Nanobody design against diaminopimelate epimerase

The target was diaminopimelate epimerase from Flavobacteriales.

Target sequence: MKVVFDKYHGNGNDFIIVDGINNSFNHINSEKIKSLCNRNTGIGSDGFIIIKSNDQCDYEMVYYNSDGNIGSFCGNGARCAVHFVLRNKILKKVSKFKAFDGHHFVNFQGFRISISINQVDSYKKIKDDFFIDTGSPHLIKFNQNLEKLNIEDEFKRAQESKLIEGGVNVNFVSKKDKNTYHARTYERGVNAETLSCGTGAVAIALCSKLNYNHDESITHVITKGGKLSVTFNYNENKFFDIFLLGNAEFVYTGNFNL

Starting nanobody (numbered sequentially, not by an antibody scheme): QVQLVESGGGMVQPGGSLRLSCAASGFTFDDYIMSWVRRAPGKGPEWVSTIFFNGGTTSYADSVKGRFTISRDNAKNTLYLQMNSLKPEDTALYYCTALSSDILFDIEELAKYWGQGTQVTVSS

Structure prediction before any mutation:
């Protein structure tokens, strides 16, 4: 059985995306997904996304890590999924979809696709650093010299302190101006520096409010993979109406045998 | 060869209406997100409205929301902008654009293809 896919990336985080609404396949096993995601022997990607029908919203996004296991919510993948569904004319409109962590709303802010992130009402300050879970656990380190940073060594040092159980993604942040930050992220699941991290960009934006007490309406996070932007409201120690904006780019269409 | 050709501009009194058209050729029109961008005298480009692939998804700048309607006819490779309740502030050169999906910073850097523009003048 030949399966048609589109290759996408969102800020350098790439995905194989397939239409499970108009195609009859109930299951692709974990080993096949891992094989397809392998960069040397397969198509190659950071993740694999199946778009499925859903009774209560526009679609369900099922996200798989490159190891073939179900993954947590991926904001970069979510923007790509919206673009995929609209570009392939699977749906005429998208306003709401389901992912691993529940329902998400889709807005179009200007010409950008924005995806809602779940409310965040807890965080932890650890000396000069912040811990926050924005769909994935993040440690935020401000005032970093990103040019001189040995990110692997600093990540190991952060994990060895055992301040955060279960391991975390570590975000090294340098403030550029009132609403713009440069960041480098080392992701626990990847065990490497990544080009961009959507939940990391959200974490940086929320923690920037805590660290600098600014009133900016939008926060920009510049990574190696490009710019991610975050809007949110903050009241009574809660972050709500959180939206993540970034790119979603179609790369090519291909097929594989199932 | 890619072409985007705008038409339908002109002079109109405040409160009036105009309908802009953009004829596209030289690319697969259906595969592009299309937008209108305007440039007022002495100002940089301002995004006006965007319409996705099959016309089911649209967005508008706050300054034009409720007054302007974007549409597309993919069979005719044509983009439209219906402009109602025009104000002097709407005076600008209006450009038709075909957008890259890699939309990060500047509207001028986002659009893969641009038209030559059509002038809209709202005299008070």
């Amino acid at each position: 059985m030949k399966v048609v896919f589109d290759k996408y990336h969102g800020n350098g985080n790439d995905f194989i995306i397939v239409d499970g609404i108009n195609n009859s396949f109930n299951h692709i096993n974990s080993e096949k997904i891992k094989s397809l995601c392998n960069r040397n022997t397969g198509i190659g990607s950071d993740g694999f996304i199946i778009i499925k029908s859903n009774d209560q919203c526009d679609y369900e996004m099922v996200y798989y890590n490159s190891d073939g296991n179900i993954g947590s919510f991926c904001g970069n993948g979510a923007r790509c999924a919206v673009h995929f569904v609209l570009r392939n004319k699977i749906l005429k409109k998208v306003s709401k979809f389901k992912a691993f962590d529940g329902h998400h709303f889709v807005n179009f802010q200007g010409f950008r696709i924005s995806i809602s992130i779940n409310q965040v009402d807890s965080y932890k300050k650890i000396k000069d650093d912040f811990f926050i879970d924005t769909g994935s656990p993040h440690l935020i380190k401000f005032n970093q010299n990103l040019e001189k940073l040995n990110i692997e060594d600093e990540f190991k040092r952060a994990q060895e302190s055992k301040l955060i159980e279960g391991g975390v993604n570590v975000n090294f942040v340098s403030k550029k101006d009132k609403n713009t930050y440069h960041a480098r992220t080392y992701e626990r699941g990847v065990n490497a520096e990544t080009l961009s991290c959507g939940t990391g960009a959200v974490a940086i934006a929320l923690c920037s409010k805590l660290n600098y007490n600014h009133d900016e309406s939008i926060t920009h996070v510049i990574t190696k993979g490009g710019k991610l932007s975050v809007t949110f409201n903050y009241n009574e120690n809660k972050f709500f109406d959180i939206f993540l904006l970034g790119n979603a780019e179609f790369v090519y269409t291909g097929n594989f045998n199932l | 060869q890619v072409q985007l050709v705008e038409s339908g501009g002109g002079m109109v009194q405040p409160g009036g209406s105009l309908r802009l058209s953009c004829a596209a050729s030289g690319f697969t029109f259906d595969d592009y997100i299309m937008s209108w961008v305007r440039r007022a005298p002495g100002k940089g480009p301002e995004w006006v409205s965007t319409i996705f692939f099959n016309g089911g998804t649209t967005s508008y700048a706050d300054s034009v929301k409720g007054r302007f309607t974007i549409s597309r006819d993919n069979a005719k490779n044509t983009l439209y902008l219906q402009m109602n309740s025009l104000k002097p502030e709407d005076t600008a050169l209006y450009y038709c654009t075909a957008l890259s999906s890699d939309i990060l910073f500047d509207i001028e850097e986002l659009a893969k293809y641009w038209g030559q523009g059509t002038q809209v003048t709202v005299s008070s």

All structures and effects on binding here are a model's predictions, plausible guesses that were never measured.

Round 1 made the replacements S59R and L110I, which were computed to be unfavorable. In the starting binder, Ser59 in CDR2 lay against target Phe108 and hydrogen-bonded to the backbone of target Gly110, while Leu110 in CDR3 rested on target Phe111. The variant could not be placed reliably. Arginine may have been too long to keep the serine's bond, though neither replacement was tested alone.

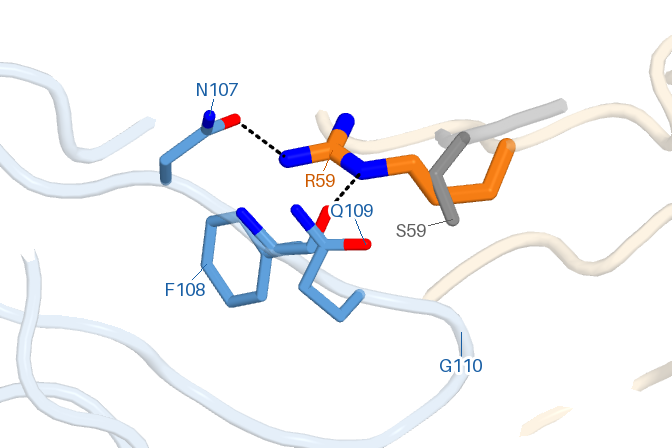
S59R beside target Phe108, Gln109 and Gly110, with the old side chain gray, the new one orange and target residues blue. Dashes in these pictures mark polar contacts in a single prediction; only those that persist from model to model count as bonds in the text.

Round 2 tried S59L with F105Y, and the pair was expected to hurt. Leucine removed the hydroxyl with which binder Ser59 could bond to the target backbone, and tyrosine added one to a CDR3 ring that had leaned on target Lys227. No dependable pose emerged to show which mattered.

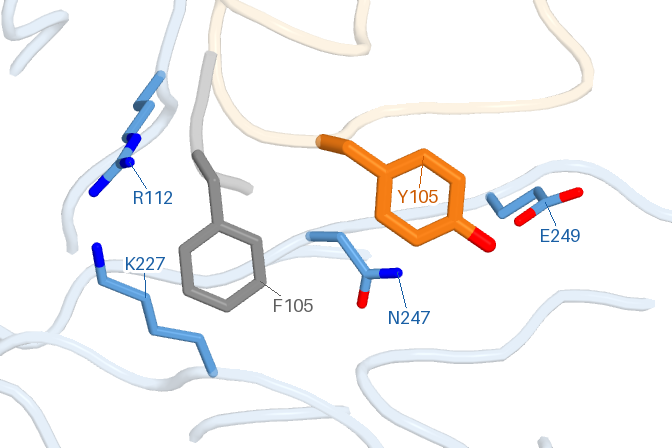
F105Y laid onto the earlier design's pose, near target Arg112, Lys227, Asn247 and Glu249.

In round 3, F53I and F105P left the nanobody less likely to bind, by the model. Phe53 in CDR2 had covered His83, Leu86 and Arg87 on a target helix, and binder Phe105 had met target Lys227. The new placement was uncertain, but losing two aromatic faces could have been costly, and proline may also have constrained CDR3.

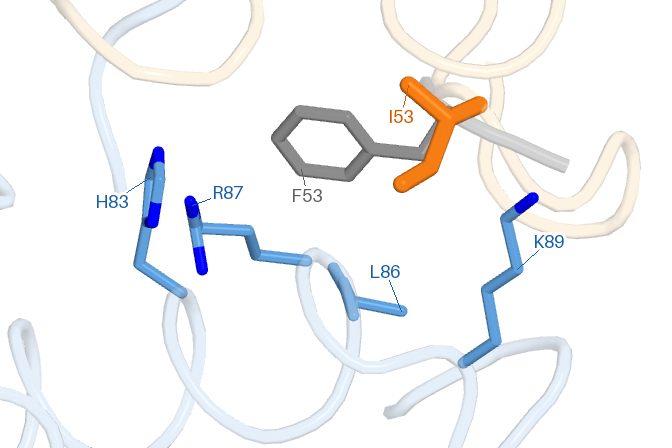
F53I with target His83, Leu86, Arg87 and Lys89.

Round 4 combined F52I and F53N and was computed to be unfavorable. Phe52 in CDR2 had sat on a hydrophobic patch formed by target Leu86, Phe108 and Ile113, beside the helix covered by binder Phe53. The model found no convincing arrangement for the variant, perhaps because a smaller aliphatic group and a polar amide could not cover the same surface.

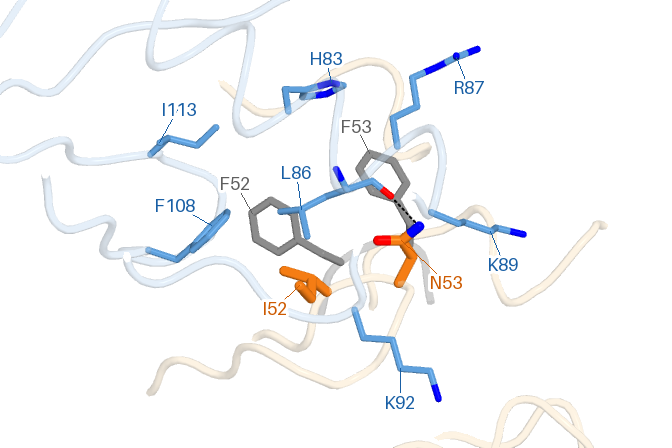
F52I and F53N with target His83, Leu86, Arg87, Phe108 and Ile113.

The round 5 replacements, T50Y and D102Q, were expected to hurt. Thr50 in CDR2 had only grazed target Gly110 and Phe111, and Asp102 in CDR3 had sat near the like charge of target Glu249. Glutamine should have relieved that repulsion, so crowding by the tyrosine seemed the likelier problem, although there was no reliable pose to confirm it.

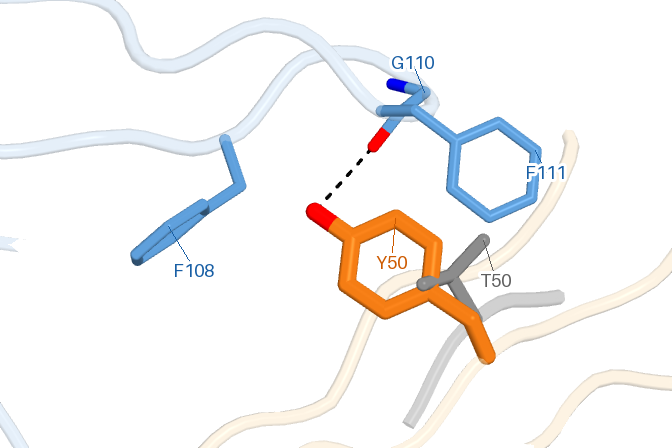
T50Y next to target Phe108, Gly110 and Phe111.

Round 6 introduced T50S and I103L, which were computed to be about neutral. Both original residues had just brushed target Phe111. Binder Ser50 now settled against that ring, and Leu103 in CDR3 reached target His83 and Ile113. The added contacts brought no clear predicted benefit, and the starting design remained the parent sequence.

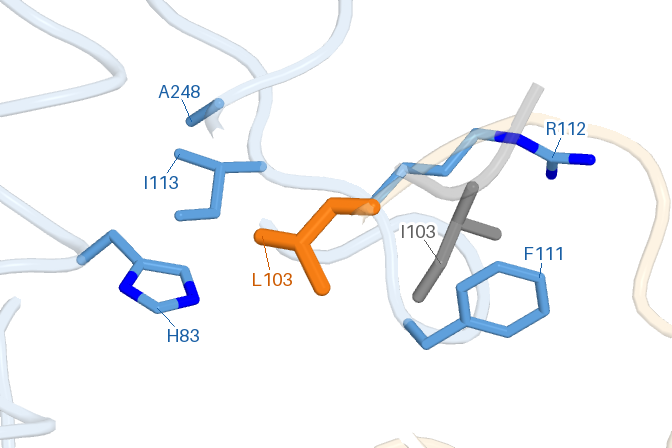
I103L among target His83, Phe111 and Ile113.

Round 7 paired I103V with L104G, making the nanobody more likely to bind, by the model. Where binder Ile103 had hardly reached target Phe111, Val103 nestled among target His83, Phe111, Ile113 and Ala248 and formed a main-chain hydrogen bond with Ala248. Binder Gly104 gave up the leucine's contact with target Asn247 but bonded backbone to backbone with target Phe111. Binder Phe105 also gained contact with target Arg112 and Leu245. The smaller residues may together have let CDR3 lie closer to the target, and both entered the parent sequence.

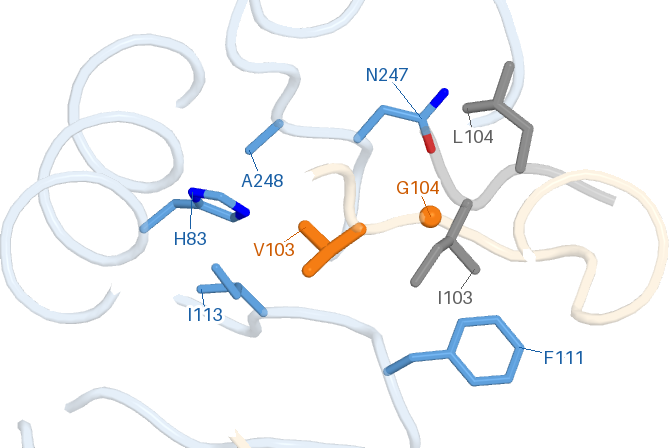
I103V and L104G, with the old binder laid onto the new pose, near target His83, Phe111, Ile113, Asn247 and Ala248.

In round 8, T57F and V103S were computed to be unfavorable. Thr57 in CDR2 had touched target Phe108 and hydrogen-bonded to the backbone of target Lys92. Phenylalanine lost that bond while spreading over target Leu86, Lys93, Val94 and Phe108. Binder Ser103 met only target Asn247, giving up the valine's hydrophobic contacts and backbone bond. These losses probably outweighed the gains, which included a salt bridge from binder Asp31 to target Arg87.

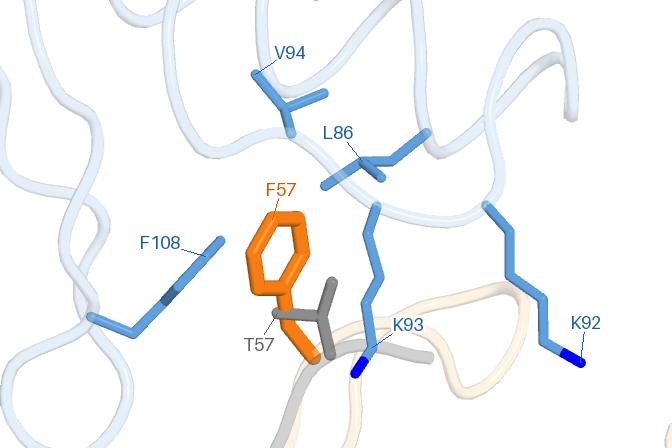
T57F with target Leu86, Lys92, Lys93, Val94 and Phe108.

Round 9 made L99G and F105W in CDR3, and these were expected to help. Binder Trp105 covered the same target residues as the phenylalanine (Arg112, Lys227, Ser229, Leu245 and Gly246), though a backbone hydrogen bond to Arg112 disappeared. Binder Gly99 lost the leucine's contact with target Phe111, which now met binder Ile33 and Ser35. Removing the leucine may have let that ring settle differently, or the broader indole may have suited the long arginine and lysine side chains. Both replacements were carried forward.

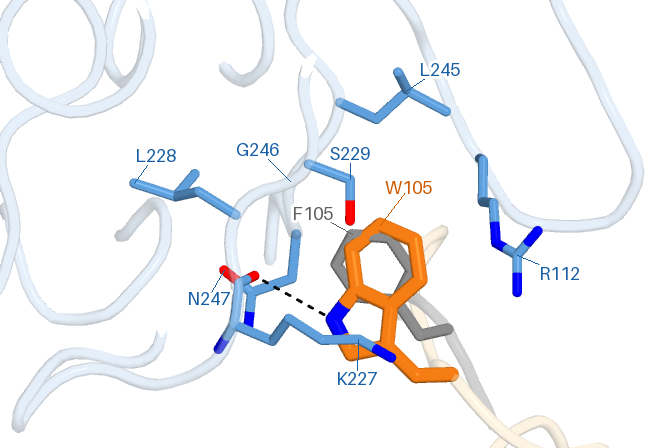
F105W with target Arg112, Lys227, Ser229, Leu245 and Gly246.

With T50H and T57L in round 10, the nanobody was far less likely to bind, by the model. Binder Thr50 had by then been lying against target Gly110 and Phe111, and binder Thr57 still held its bond to the backbone of target Lys92. The variant had no trustworthy pose. Histidine may have crowded position 50, as suspected for tyrosine, and leucine had no hydroxyl to keep the bond.

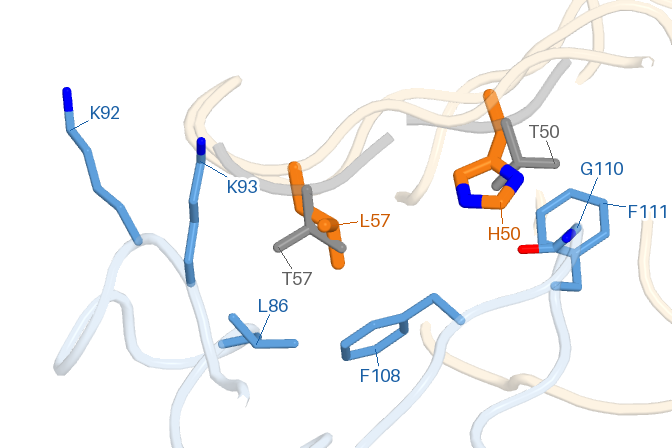
T57L and T50H near target Leu86, Lys92, Phe108, Gly110 and Phe111.

Round 11 tested F52W and S101I, which were computed to be favorable. Binder Trp52 kept the phenylalanine's contacts with target Leu86, Phe108 and Ile113, extended to target His83 and Phe111, and hydrogen-bonded to the backbone of target Gly110. Position 101 in CDR3 went from glancing contacts to no steady ones. The pose shifted, bringing binder Ser100 onto target Phe111 and breaking the bond between binder Thr57 and target Lys92. The indole, with its larger face and NH donor, was the more plausible contributor, but it was not tested alone. The parent sequence took both.

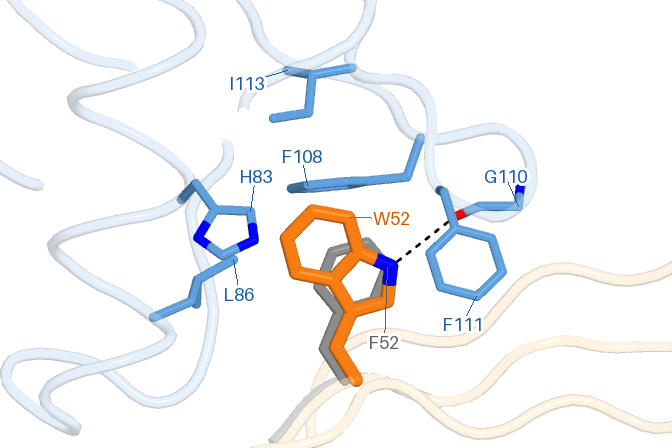
F52W among target His83, Leu86, Phe108, Gly110, Phe111 and Ile113.

Round 12 brought D31E and G104K, which were expected to make little difference. Position 31 in CDR1 only skimmed target Arg87 with either acid, and binder Lys104 found no steady partner where glycine had grazed target Lys227. A new salt bridge from binder Asp30 to target Lys89 and the restored bond from binder Thr57 to target Lys92 did not tip the result, so the parent sequence stayed as it was.

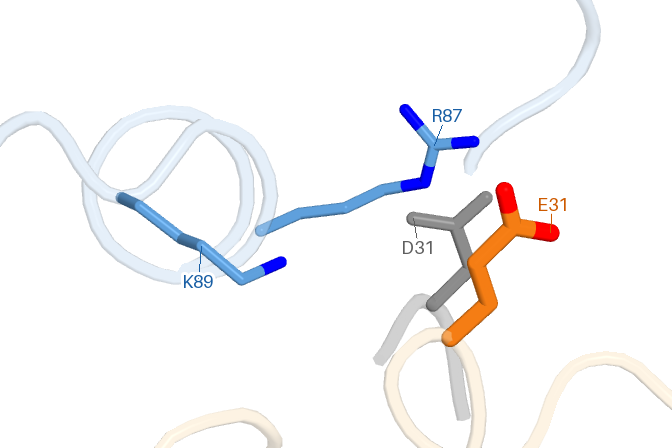
D31E beside target Arg87 and Lys89.

In round 13, T57L and I107Q were computed to be strongly unfavorable. Binder Leu57 touched target Phe108 as threonine had, while Gln107 in CDR3 lost a faint contact with target Lys227. Elsewhere, binder Asn54 left target Lys92 and binder Trp105 reached target His182. These modest changes did not explain so large a drop.

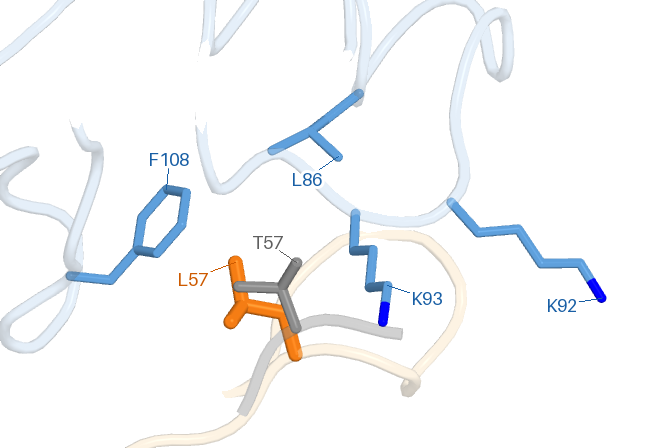
T57L with target Leu86, Lys92, Lys93 and Phe108.

The round 14 pair, T57V and L110A, was expected to help. Binder Thr57 had been touching only target Phe108, whereas valine also reached target Leu86 and Lys93. With the threonine's hydrogen bond already absent from the parent sequence, a nonpolar group of the same shape probably suited this patch. Binder Ala110 met target Phe111, where the leucine had no longer made steady contact. Binder Asp31 also gained a salt bridge to target Lys89, and framework Trp47 reached target Gln109. Both replacements were kept.

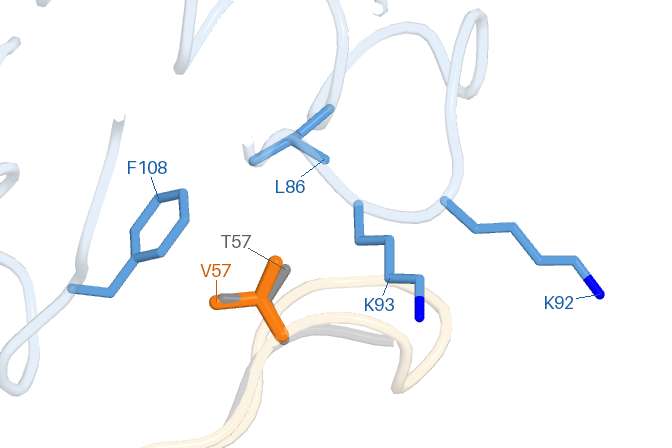
T57V with target Leu86, Lys92, Lys93 and Phe108.

Round 15 made S59A and S100R, leaving the nanobody less likely to bind, by the model. Arg100 in CDR3 kept the serine's contact with target Phe111, added target Asn247 and formed a salt bridge with target Glu249. Binder Ala59, however, lost the hydrogen bond to the backbone of target Gly110. That bond may have been worth more than the new charge pair, although the two effects were not separated.

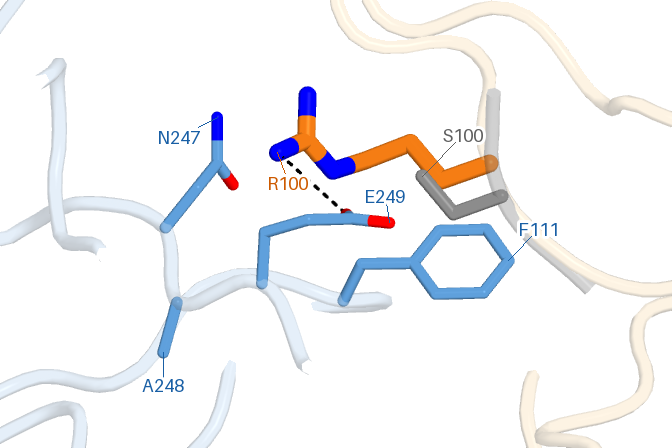
S100R near target Phe111, Asn247, Ala248 and Glu249.

In round 16, F53S and V57L were expected to hurt severely. Binder Phe53 had spanned target His83, Leu86, Arg87 and Lys89, and binder Val57 had rested on target Leu86, Lys93 and Phe108. The model could not settle on a placement for the variant. Serine presumably left the helix uncovered, and leucine may have fitted poorly where the shorter, beta-branched valine had sat.

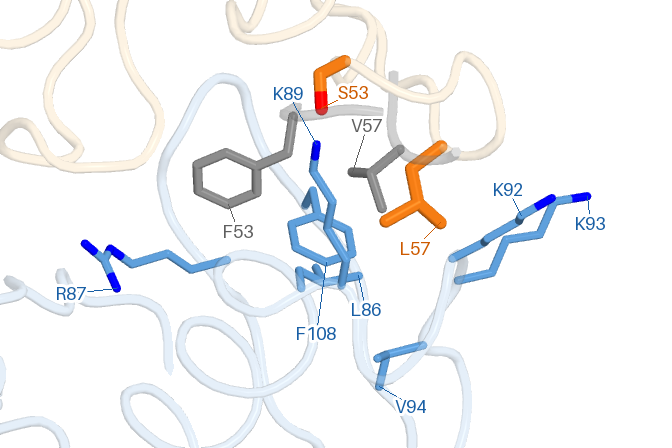
V57L and F53S with target Leu86, Arg87, Lys89, Lys93 and Phe108.

Round 17 combined D31E and D102Q and was computed to be roughly neutral. In a shifted pose, binder Glu31 paired with target Arg87 in place of Lys89, apparently an even trade of salt bridges. Binder Gln102 stayed at the margin, grazing target Gly226 as well as the Asn247 that aspartate had brushed. Neither replacement was kept.

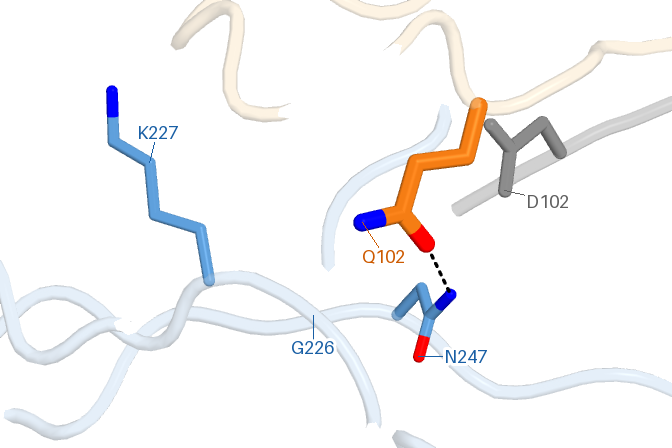
D102Q near target Gly226, Lys227 and Asn247.

The best design was the parent sequence from round 14, carrying F52W, T57V, L99G, S101I, I103V, L104G, F105W and L110A. By the model, it was far more likely to bind than the start, and its interface was predicted with confidence.

Final sequence: QVQLVESGGGMVQPGGSLRLSCAASGFTFDDYIMSWVRRAPGKGPEWVSTIWFNGGVTSYADSVKGRFTISRDNAKNTLYLQMNSLKPEDTALYYCTAGSIDVGWDIEEAAKYWGQGTQVTVSS

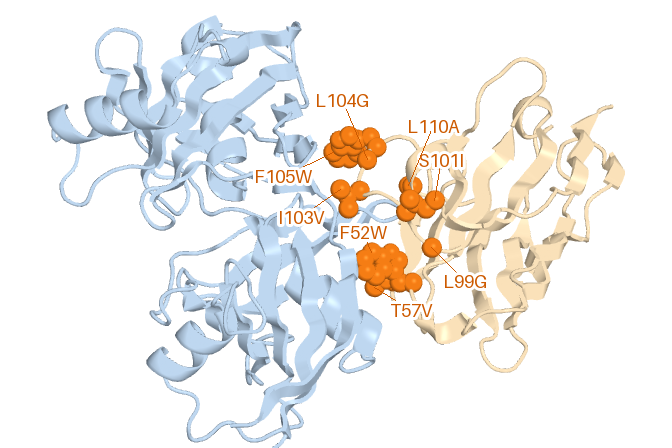
The final complex, with the target pale blue, the binder pale orange and side chains that differ from the start as orange spheres.

Because replacements always came in pairs, the preferences of single positions remained inferences. The predictions favored an aromatic core in CDR2, with Trp52 on the hydrophobic patch around target Leu86, Phe108, Phe111 and Ile113, and Phe53 against the neighboring target helix. Around that core they favored a small residue at binder position 50, a compact beta-branched one at 57, and serine at 59 to bond with the backbone of target Gly110. In CDR3 they favored small residues at 99 and 110 near target Phe111, valine at 103, and tryptophan at 105 across target Arg112 and Lys227. Either acid at binder position 31 could pair with the basic edge formed by target Arg87 and Lys89.

The changes to avoid, by these predictions, were removing the rings at binder positions 52 and 53, placing a ring at 50, and replacing Ser59. Leucine at 57 was present in every strongly unfavorable variant. Extra salt bridges did not rescue designs that gave up hydrophobic packing or hydrogen bonds to the target backbone.